Designing an antibody against ribosomal protein uL29

A lone tryptophan sits at one end of a largely helical site rich in arginine and lysine. It belongs to the target, large ribosomal subunit protein uL29 from Chloroflexota.

Target sequence: MAGNMSEIRRMTDDEIRKAIDDAKRELFNLRFQWSSGQLEDSTRMRKIRKNIARYLTVLRERELAAAVVQEESNAE

The binder is an antibody Fv with a heavy chain (HC) and a light chain (LC).

Starting design: VH: QVQLKESGPGLVAPSQSLSITCTVSGLSLRRFIINWVRQPPGKGLEWLGMIDGKGETTYNSTLKSRLSISKDNSKSQIFLKMNSLQTIDDARYYCVRNDPFGDTFDYWGQGTLVTVSA VL: QAVVTQESALTTSPGETVTLTCRSSTGAVTPANFPNWVQEKPDHLFTGLIGALNSRAPGVPARFSGSLIGDKAALTITGAQTEDEAIYFCALEYNDHWVFGGGTKLTVL

Backbone model:
């Protein structure tokens, strides 16, 4: 994953969740445009889905890291 | 009804070029991504590349120097060209559509068998 | 080059729940790999089941679901049926190209 991941990793969890919500709204609008025939090229929807997936990956990385810290604390 | 059908040469001599045509019906090529995938005999699937609705292409990086994908929207045809064939290129070649919402590989052609032999 | 690994074969019975897995040689599978699942039946009949991790294609039965389990992508068939006997391929996207797994032959006895 190029470029955009380093920017996403600098965002807070709240900023990432907002970005996901914004991307989902855009995706919903594009799906409507597709169904109505206004949007001919499906690659725009694919790009938005890729961005959402990148945001979710960073949130999952942080969840996994937090779980490791909790396990270490509980072990001692 | 969406259909994809591959048409190819069957046999290709070593070091020669392969040309396969995928003819589609029931969809507009301006609206969908089409992929090329191959399956060597008794083996799994290998993605070769794709062409989007605007005609932009992406290729498997290990094969990119030998591949070309193009299309003719008015004829509903997508073309695969591969140069410098060897026996490792023996496979059944498929054209495959991506669903525009979930990016599933939803519609497959029947595939065309290509054998590289003298 | 990334390698995608699947079980070579699994056996289940009608009505049982079976889970097929998809492992990446590069590390844990994430949503950014866009896990995809494809079914192959005789005679070279391919059908897309799941895309983008958990998005079921139109017309695919609800018994098919996609998920992440640990560091793998998974396809779960809840209440397997005899017509589910097939070969199942997963695909993961890396740096704008797809890599398919070797496929899992599912037998339903």
């Amino acid at each position: 994953m190029a470029g955009n991941m380093s920017e996403i990793r600098r965002m807070t969890d709240d900023e990432i969740r907002k970005a996901i919500d914004d991307a989902k709204r855009e995706l919903f609008n594009l799906r409507f445009q597709w169904s109505s025939g206004q949007l001919e090229d499906s690659t725009r929807m694919r790009k938005i889905r890729k961005n959402i997936a990148r945001y979710l990956t960073v949130l999952r990385e942080r969840e996994l890291a937090a779980a490791v810290v909790q396990e270490e604390s509980n072990a001692e | 009804q969406v259909q994809l059908k591959e048409s190819g040469p069957g046999l290709v001599a070593p070091s020669q070029s392969l040309s396969i045509t995928c003819t589609v019906s029931g969809l507009s090529l301006r609206r969908f991504i089409i992929n090329w995938v191959r399956q060597p005999p008794g083996k799994g699937l290998e993605w070769l590349g794709m062409i989007d609705g605007k005609g932009e292409t992406t290729y498997n990086s290990t094969l990119k120097s030998r591949l070309s994908i193009s299309k003719d929207n008015s004829k509903s045809q997508i073309f695969l060209k591969m140069n410098s064939l060897q026996t490792i290129d023996d496979a059944r070649y498929y054209c495959v559509r991506n669903d525009p919402f979930g990016d599933t590989f939803d519609y497959w052609g029947q595939g065309t068998l290509v054998t590289v032999s003298a | 080059q990334a390698v995608v690994t699947q079980e070579s074969a699994l056996t289940t019975s009608p009505g049982e729940t079976v889970t097929l897995t998809c492992r990446s040689s590069t590390g844990a599978v994430t949503p950014a790999n866009f896990p995809n699942w494809v079914q192959e039946k005789p005679d070279h009949l391919f059908t897309g089941l799941i895309g983008a991790l958990n998005s079921r294609a139109p017309g695919v039965p609800a018994r098919f679901s996609g998920s992440l389990i640990g560091d793998k992508a998974a396809l779960t068939i809840t209440g397997a049926q005899t017509e589910d006997e097939a070969i199942y391929f997963c695909a993961l996207e890396y740096n704008d190209h797809w890599v398919f797994g070797g496929g899992t032959k599912l037998t339903v006895l």

Numbering is sequential along each chain, and residues without HC or LC belong to the target. All structures and binding effects here are computed, not measured. Each variant is made from the template, the best design so far.

Problem: LC Glu93, in CDR-L3, forms salt bridges with Arg46 and Lys50. What does mutating it to Asp do?

Solution: The modelled interaction is about the same, and the template stays. Asp keeps both bridges, so the shorter acid apparently reaches far enough.

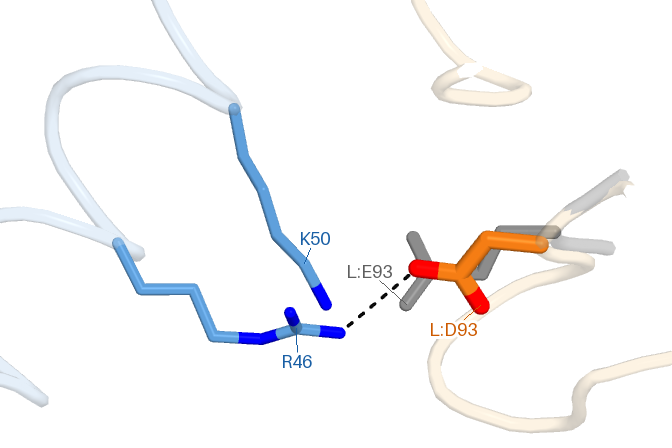
LC Glu93 to Asp beside Arg46 and Lys50, with the old side chain gray, the new one orange and target residues blue. Throughout, dashed lines are the polar contacts of just the one model drawn; the text follows the consensus of the predictions, so the two can differ.

Problem: HC Gly53 grazes Asp41, LC Pro31 rests against Ala53 and Leu56, and LC Trp98 brushes Arg46. What if they become His, Asn and Glu, respectively?

Solution: The variant underperforms in silico. His hydrogen-bonds to Asp41, but Asn loses Leu56, and backbone hydrogen bonds from HC Phe101 to Arg31 and LC Ala32 to Thr57 disappear. These losses may outweigh the gain.

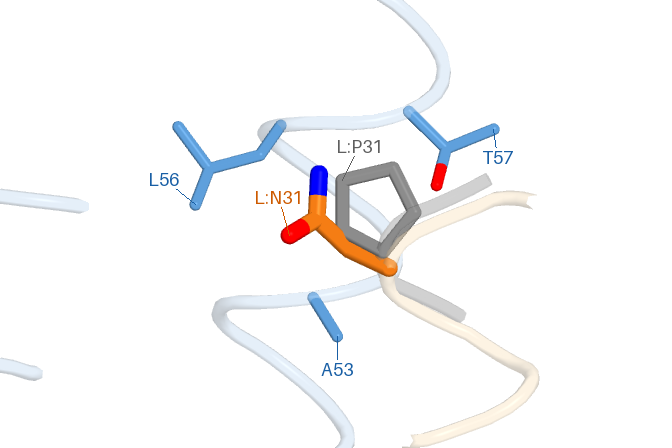
LC Pro31 to Asn, with Ala53, Leu56 and Thr57.

Problem: HC Asp52 touches Thr43, HC Pro100 meets Trp34 and bonds through its backbone to Arg49, and LC Pro31 contacts Ala53 and Leu56. How do Met, Leu and Val fare in their respective places?

Solution: They underperform badly in silico. No reliable pose emerges, so contacts cannot explain the result.

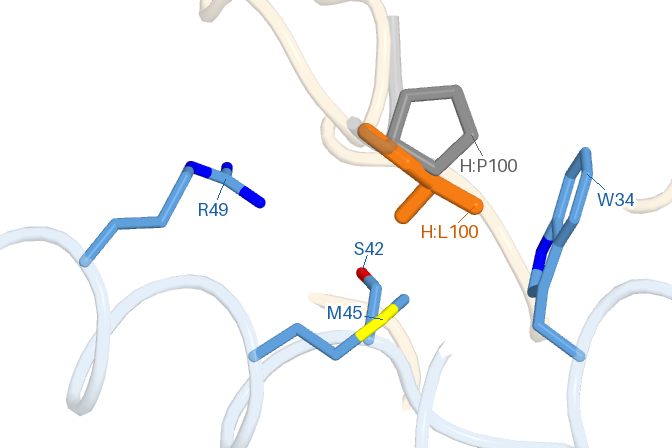
HC Pro100 to Leu, with Trp34, Met45 and Arg49.

Problem: HC Arg30 skims Glu40 and Asp41. HC Phe101 lies against Arg31, Trp34 and Met45, and LC Phe34 against Arg49, Lys50 and Ala53. What follows from mutating them to Gly, Leu and Tyr, in that order?

Solution: The modelled interaction gets weaker. Leu keeps the packing partners and Tyr adds hydrogen bonds to the target backbone, but Tyr loses Ala53. The CDR-H3 backbone also lets go of Arg49, a possible cause.

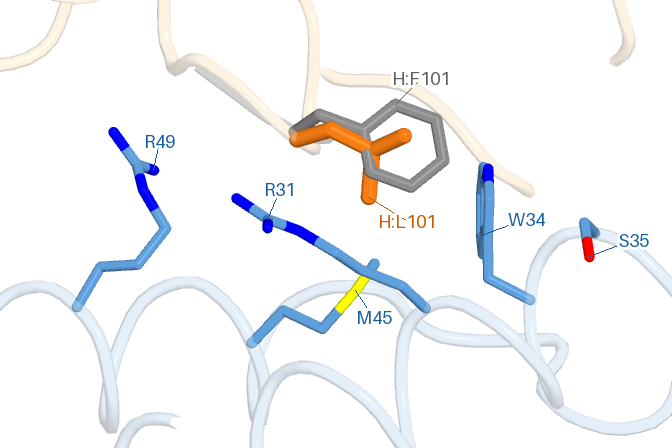
HC Phe101 to Leu, with Arg31, Trp34, Met45 and Arg49.

Problem: What does LC Pro31 to Ala do alone, where CDR-L1 meets Ala53 and Leu56?

Solution: It underperforms in silico. Ala only grazes Ala53, while nearby LC contacts with Thr57 and Arg60 are lost. In this template, the rigid proline ring probably helps seat the loop.

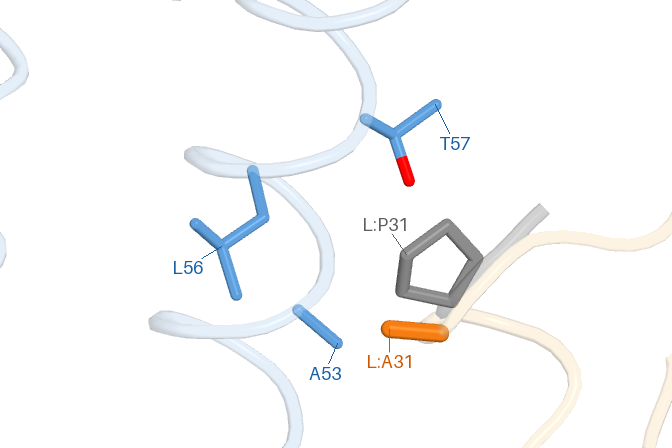
LC Pro31 to Ala, with Ala53, Leu56 and Thr57.

Problem: Consider HC Arg30 to Glu near Glu40 and Asp41, HC Pro100 to Asp at Trp34 and Arg49, and LC Pro31 to Glu at Ala53 and Leu56. How does this basic target respond?

Solution: A weaker modelled interaction results. LC Glu31 keeps the proline's partners, but HC Asp100 lacks the bond to Arg49 and HC Phe101 leaves Trp34. Acids may be poorly suited to these nonpolar patches, whatever the target's overall charge.

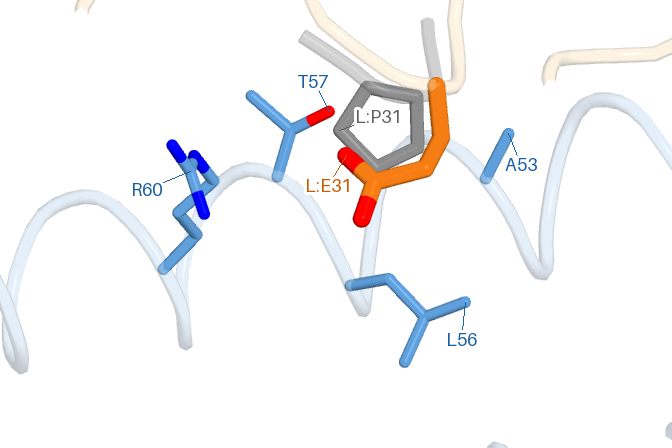
LC Pro31 to Glu, with Ala53, Leu56, Thr57 and Arg60.

Problem: HC Arg31 hydrogen-bonds to the backbone of Trp34 and Leu39, HC Asp99 brushes Arg49, and HC Phe101 contacts Arg31, Trp34 and Met45. What if they become Asn, Gly and Asp, respectively?

Solution: In silico, the variant underperforms. Asn touches Trp34 without those bonds, and HC Asp101 meets only Arg49. Reduced coverage around the tryptophan is a likely cost.

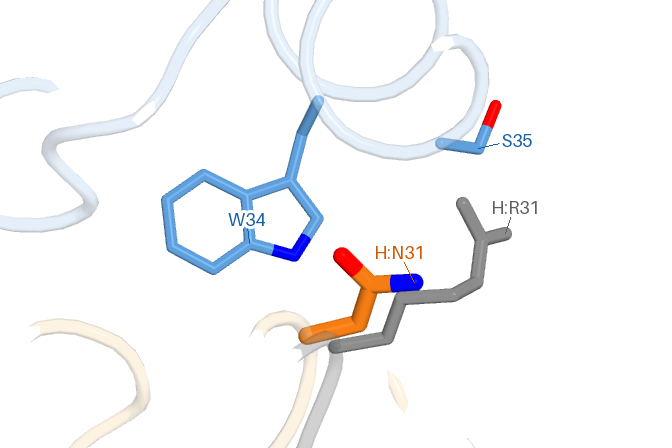
HC Arg31 to Asn near Trp34 and Ser35, with the old binder laid onto the new pose.

Problem: HC Arg31 contacts Trp34, Leu39 and Glu40, HC Pro100 meets Trp34 and Arg49, and LC Glu93 pairs with Arg46 and Lys50. What do Tyr, Leu and Asp do in their respective places?

Solution: The modelled interaction gets stronger, and this variant becomes the template. Tyr lies against Trp34, Leu39 and Ser42, hydrogen-bonding to the latter two. Leu keeps the proline's contacts, and Asp bridges only to Arg46. Since LC Asp93 alone is neutral, the gain plausibly comes from the HC pair fitting around Trp34.

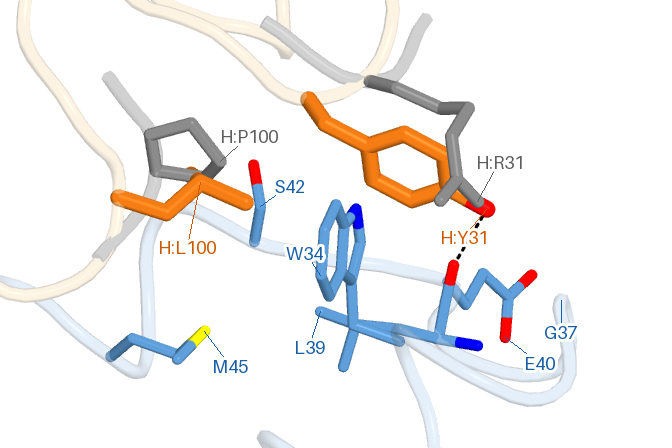
HC Arg31 to Tyr and HC Pro100 to Leu, with Trp34, Leu39, Ser42 and Met45.

Problem: LC Asn54, in CDR-L2, has no lasting contact with the target. What happens when it becomes Gly?

Solution: The variant outperforms in silico and is the new template. Gly makes no steady contact either, but backbone bonds form from HC Phe101 to Arg49 and LC Ala32 to Lys50. LC Phe34 reaches Arg46, while LC Asp96 loses Lys50. The effect seems indirect, perhaps arising from glycine's backbone freedom.

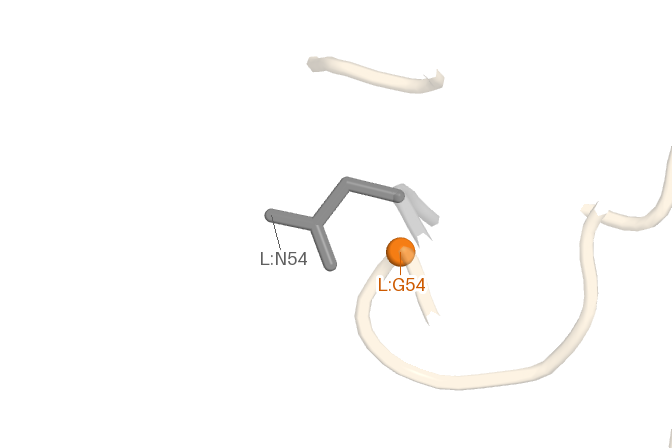
LC Asn54 to Gly, with no target residue close enough to draw.

Problem: HC Asp103, in CDR-H3, forms salt bridges with Arg46 and Arg49. How does Ser compare?

Solution: Ser weakens the modelled interaction. It hydrogen-bonds to Arg49, but the bridges vanish, as does the one from LC Asp93 to Arg46. These arginines appear to need a negative partner here.

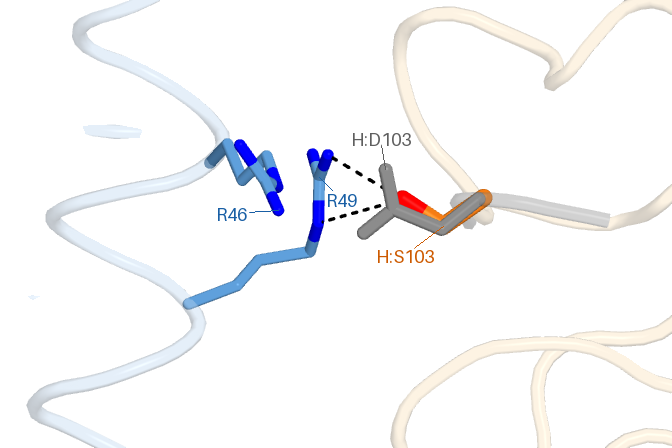
HC Asp103 to Ser, with Arg46 and Arg49.

Problem: LC Phe34 touches Arg46, Arg49, Lys50 and Ala53, LC Leu53 touches Arg49, Ile52 and Ala53, and LC Asp96 pairs with Arg46. What if they become Val, Phe and Asn, respectively?

Solution: This combination underperforms in silico. LC Phe53 adds Leu56, but Val falls out of steady contact and Asn replaces a salt bridge with a hydrogen bond. The lost ring at LC position 34 and the lost charge may both contribute.

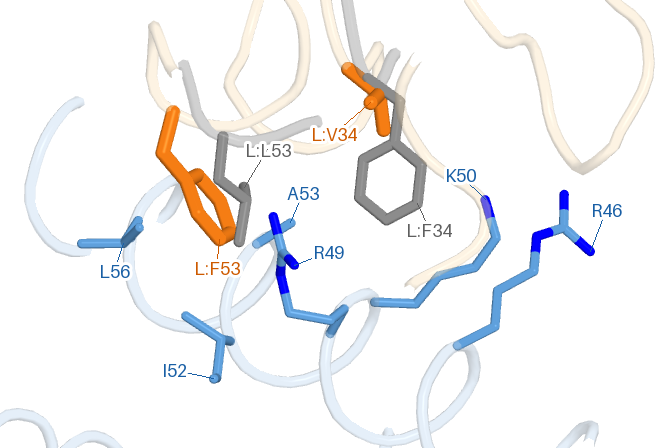
LC Leu53 to Phe and LC Phe34 to Val, with Arg46, Arg49, Lys50, Ile52, Ala53 and Leu56.

Problem: LC Pro31 now contacts Ala53, Leu56 and Thr57, the LC Ala32 backbone bonds to Lys50, and LC His97 has no stable target partner. What comes of mutating them to Ala, Val and Arg, in that order?

Solution: The modelled interaction strengthens, and all three mutations enter the template. Ala retains only Ala53 and Arg finds no partner, but Val keeps the Lys50 bond and adds packing against Ala53 and Arg54. Its branched side chain may offset the loss of proline, which was costly alone, though its contribution is not isolated.

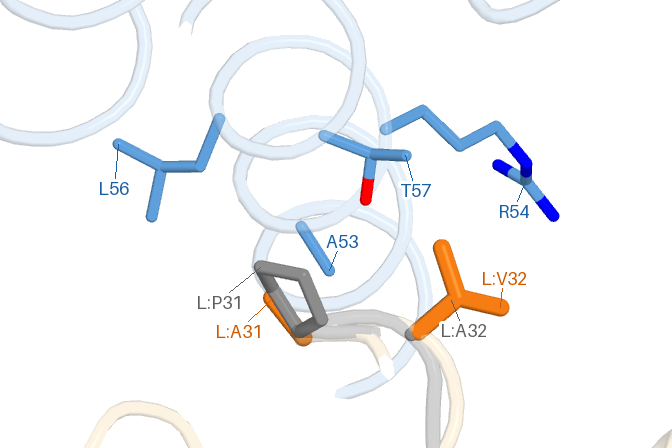
LC Ala32 to Val and LC Pro31 to Ala, with Ala53, Arg54, Leu56 and Thr57.

Problem: HC Phe32 grazes Trp34, LC Leu53 lies against Arg49, Ile52 and Ala53, and LC Asp93 bridges to Arg46 and Lys50. How do Leu, Ile and Ser fare in their respective places?

Solution: Together they underperform in silico. Leu and Ser make no steady contact, and Ile meets only Leu56. Lost charge pairing and shifted packing are both plausible causes.

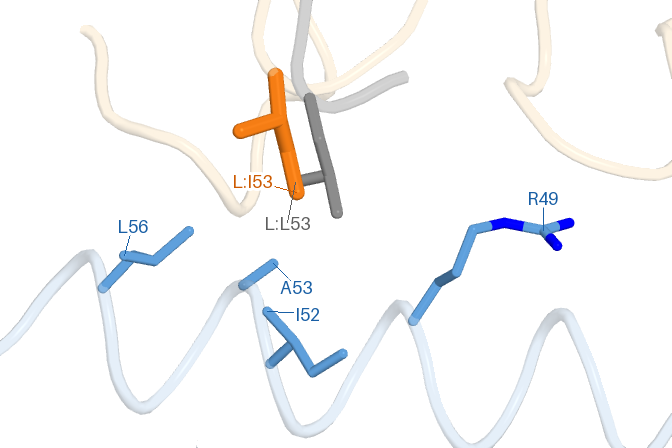
LC Leu53 to Ile, with Arg49, Ile52, Ala53 and Leu56.

Problem: HC Ile33 lightly brushes Arg46. What does mutation to Ala do?

Solution: Little changes in silico, and the template is kept. Ala has no steady contact, suggesting that the original one contributes little.

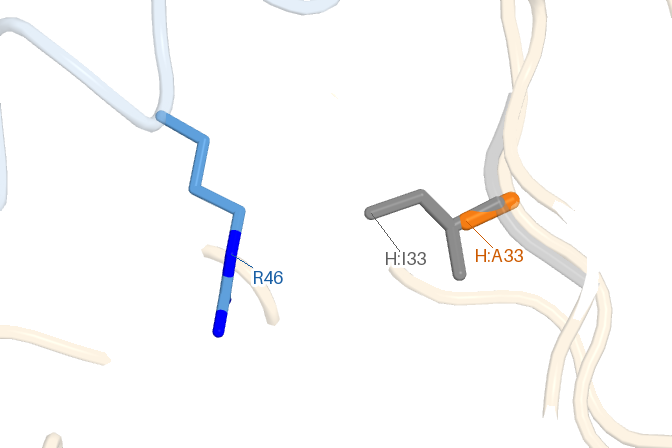
HC Ile33 to Ala, with Arg46.

Problem: HC Tyr31 contacts Trp34, Leu39 and Ser42, HC Leu100 lies against Trp34 and Met45, and LC Val32 against Ala53 and Arg54. What if they return to Arg, Pro and Ala?

Solution: The modelled interaction gets weaker. Backbone hydrogen bonds persist, but these positions lose their packing with Leu39, Ser42, Met45, Ala53 and Arg54. This suggests that the three side chains matter as a group.

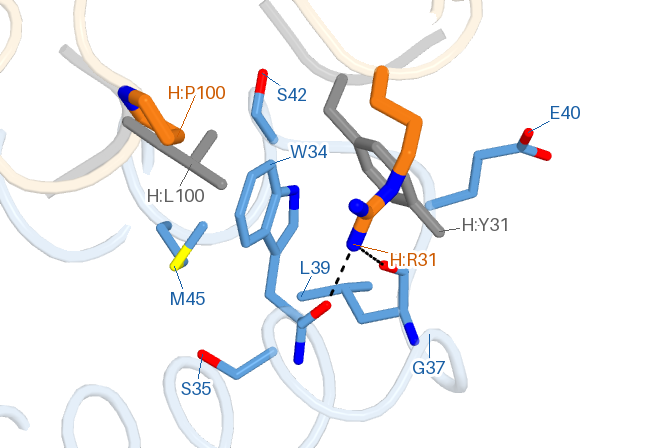
HC Tyr31 to Arg and HC Leu100 to Pro, with Trp34, Leu39, Ser42 and Met45.

The best design far outperforms the start in silico. It carries HC Tyr31 and HC Leu100, along with LC Ala31, LC Val32, LC Gly54, LC Asp93 and LC Arg97.

Final design: VH: QVQLKESGPGLVAPSQSLSITCTVSGLSLRYFIINWVRQPPGKGLEWLGMIDGKGETTYNSTLKSRLSISKDNSKSQIFLKMNSLQTIDDARYYCVRNDLFGDTFDYWGQGTLVTVSA VL: QAVVTQESALTTSPGETVTLTCRSSTGAVTAVNFPNWVQEKPDHLFTGLIGALGSRAPGVPARFSGSLIGDKAALTITGAQTEDEAIYFCALDYNDRWVFGGGTKLTVL

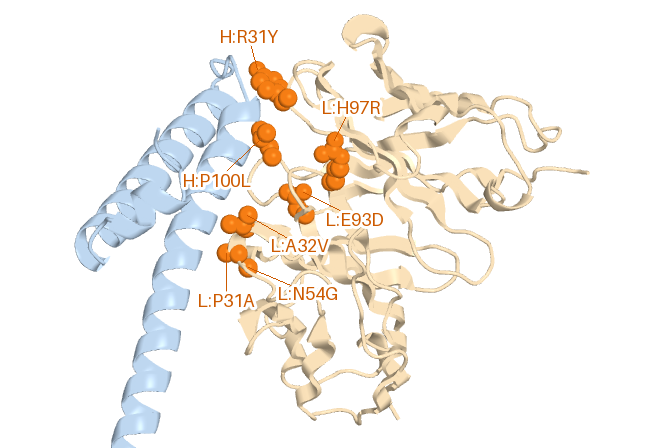
The final complex, with the target pale blue, the binder pale orange and side chains that differ from the start as orange spheres.

The predictions favor aromatic and nonpolar side chains around Trp34 and Met45, supplied by HC Tyr31, HC Leu100 and HC Phe101. For the basic cluster of Arg46, Arg49 and Lys50, they favor acids: most clearly HC Asp103, with LC Asp96 and either Asp or Glu at LC position 93. Along the helix around Ala53, they favor the ring of LC Phe34 and aliphatic LC Val32 and LC Leu53, with LC Gly54 apparently helping indirectly.

They argue against neutralizing those acids, placing acids against the nonpolar patches, shrinking the rings that carry the interface, or trimming LC Pro31 without accompanying mutations. Much of this evidence comes from combined mutations, so it supports the pattern more firmly than any one residue.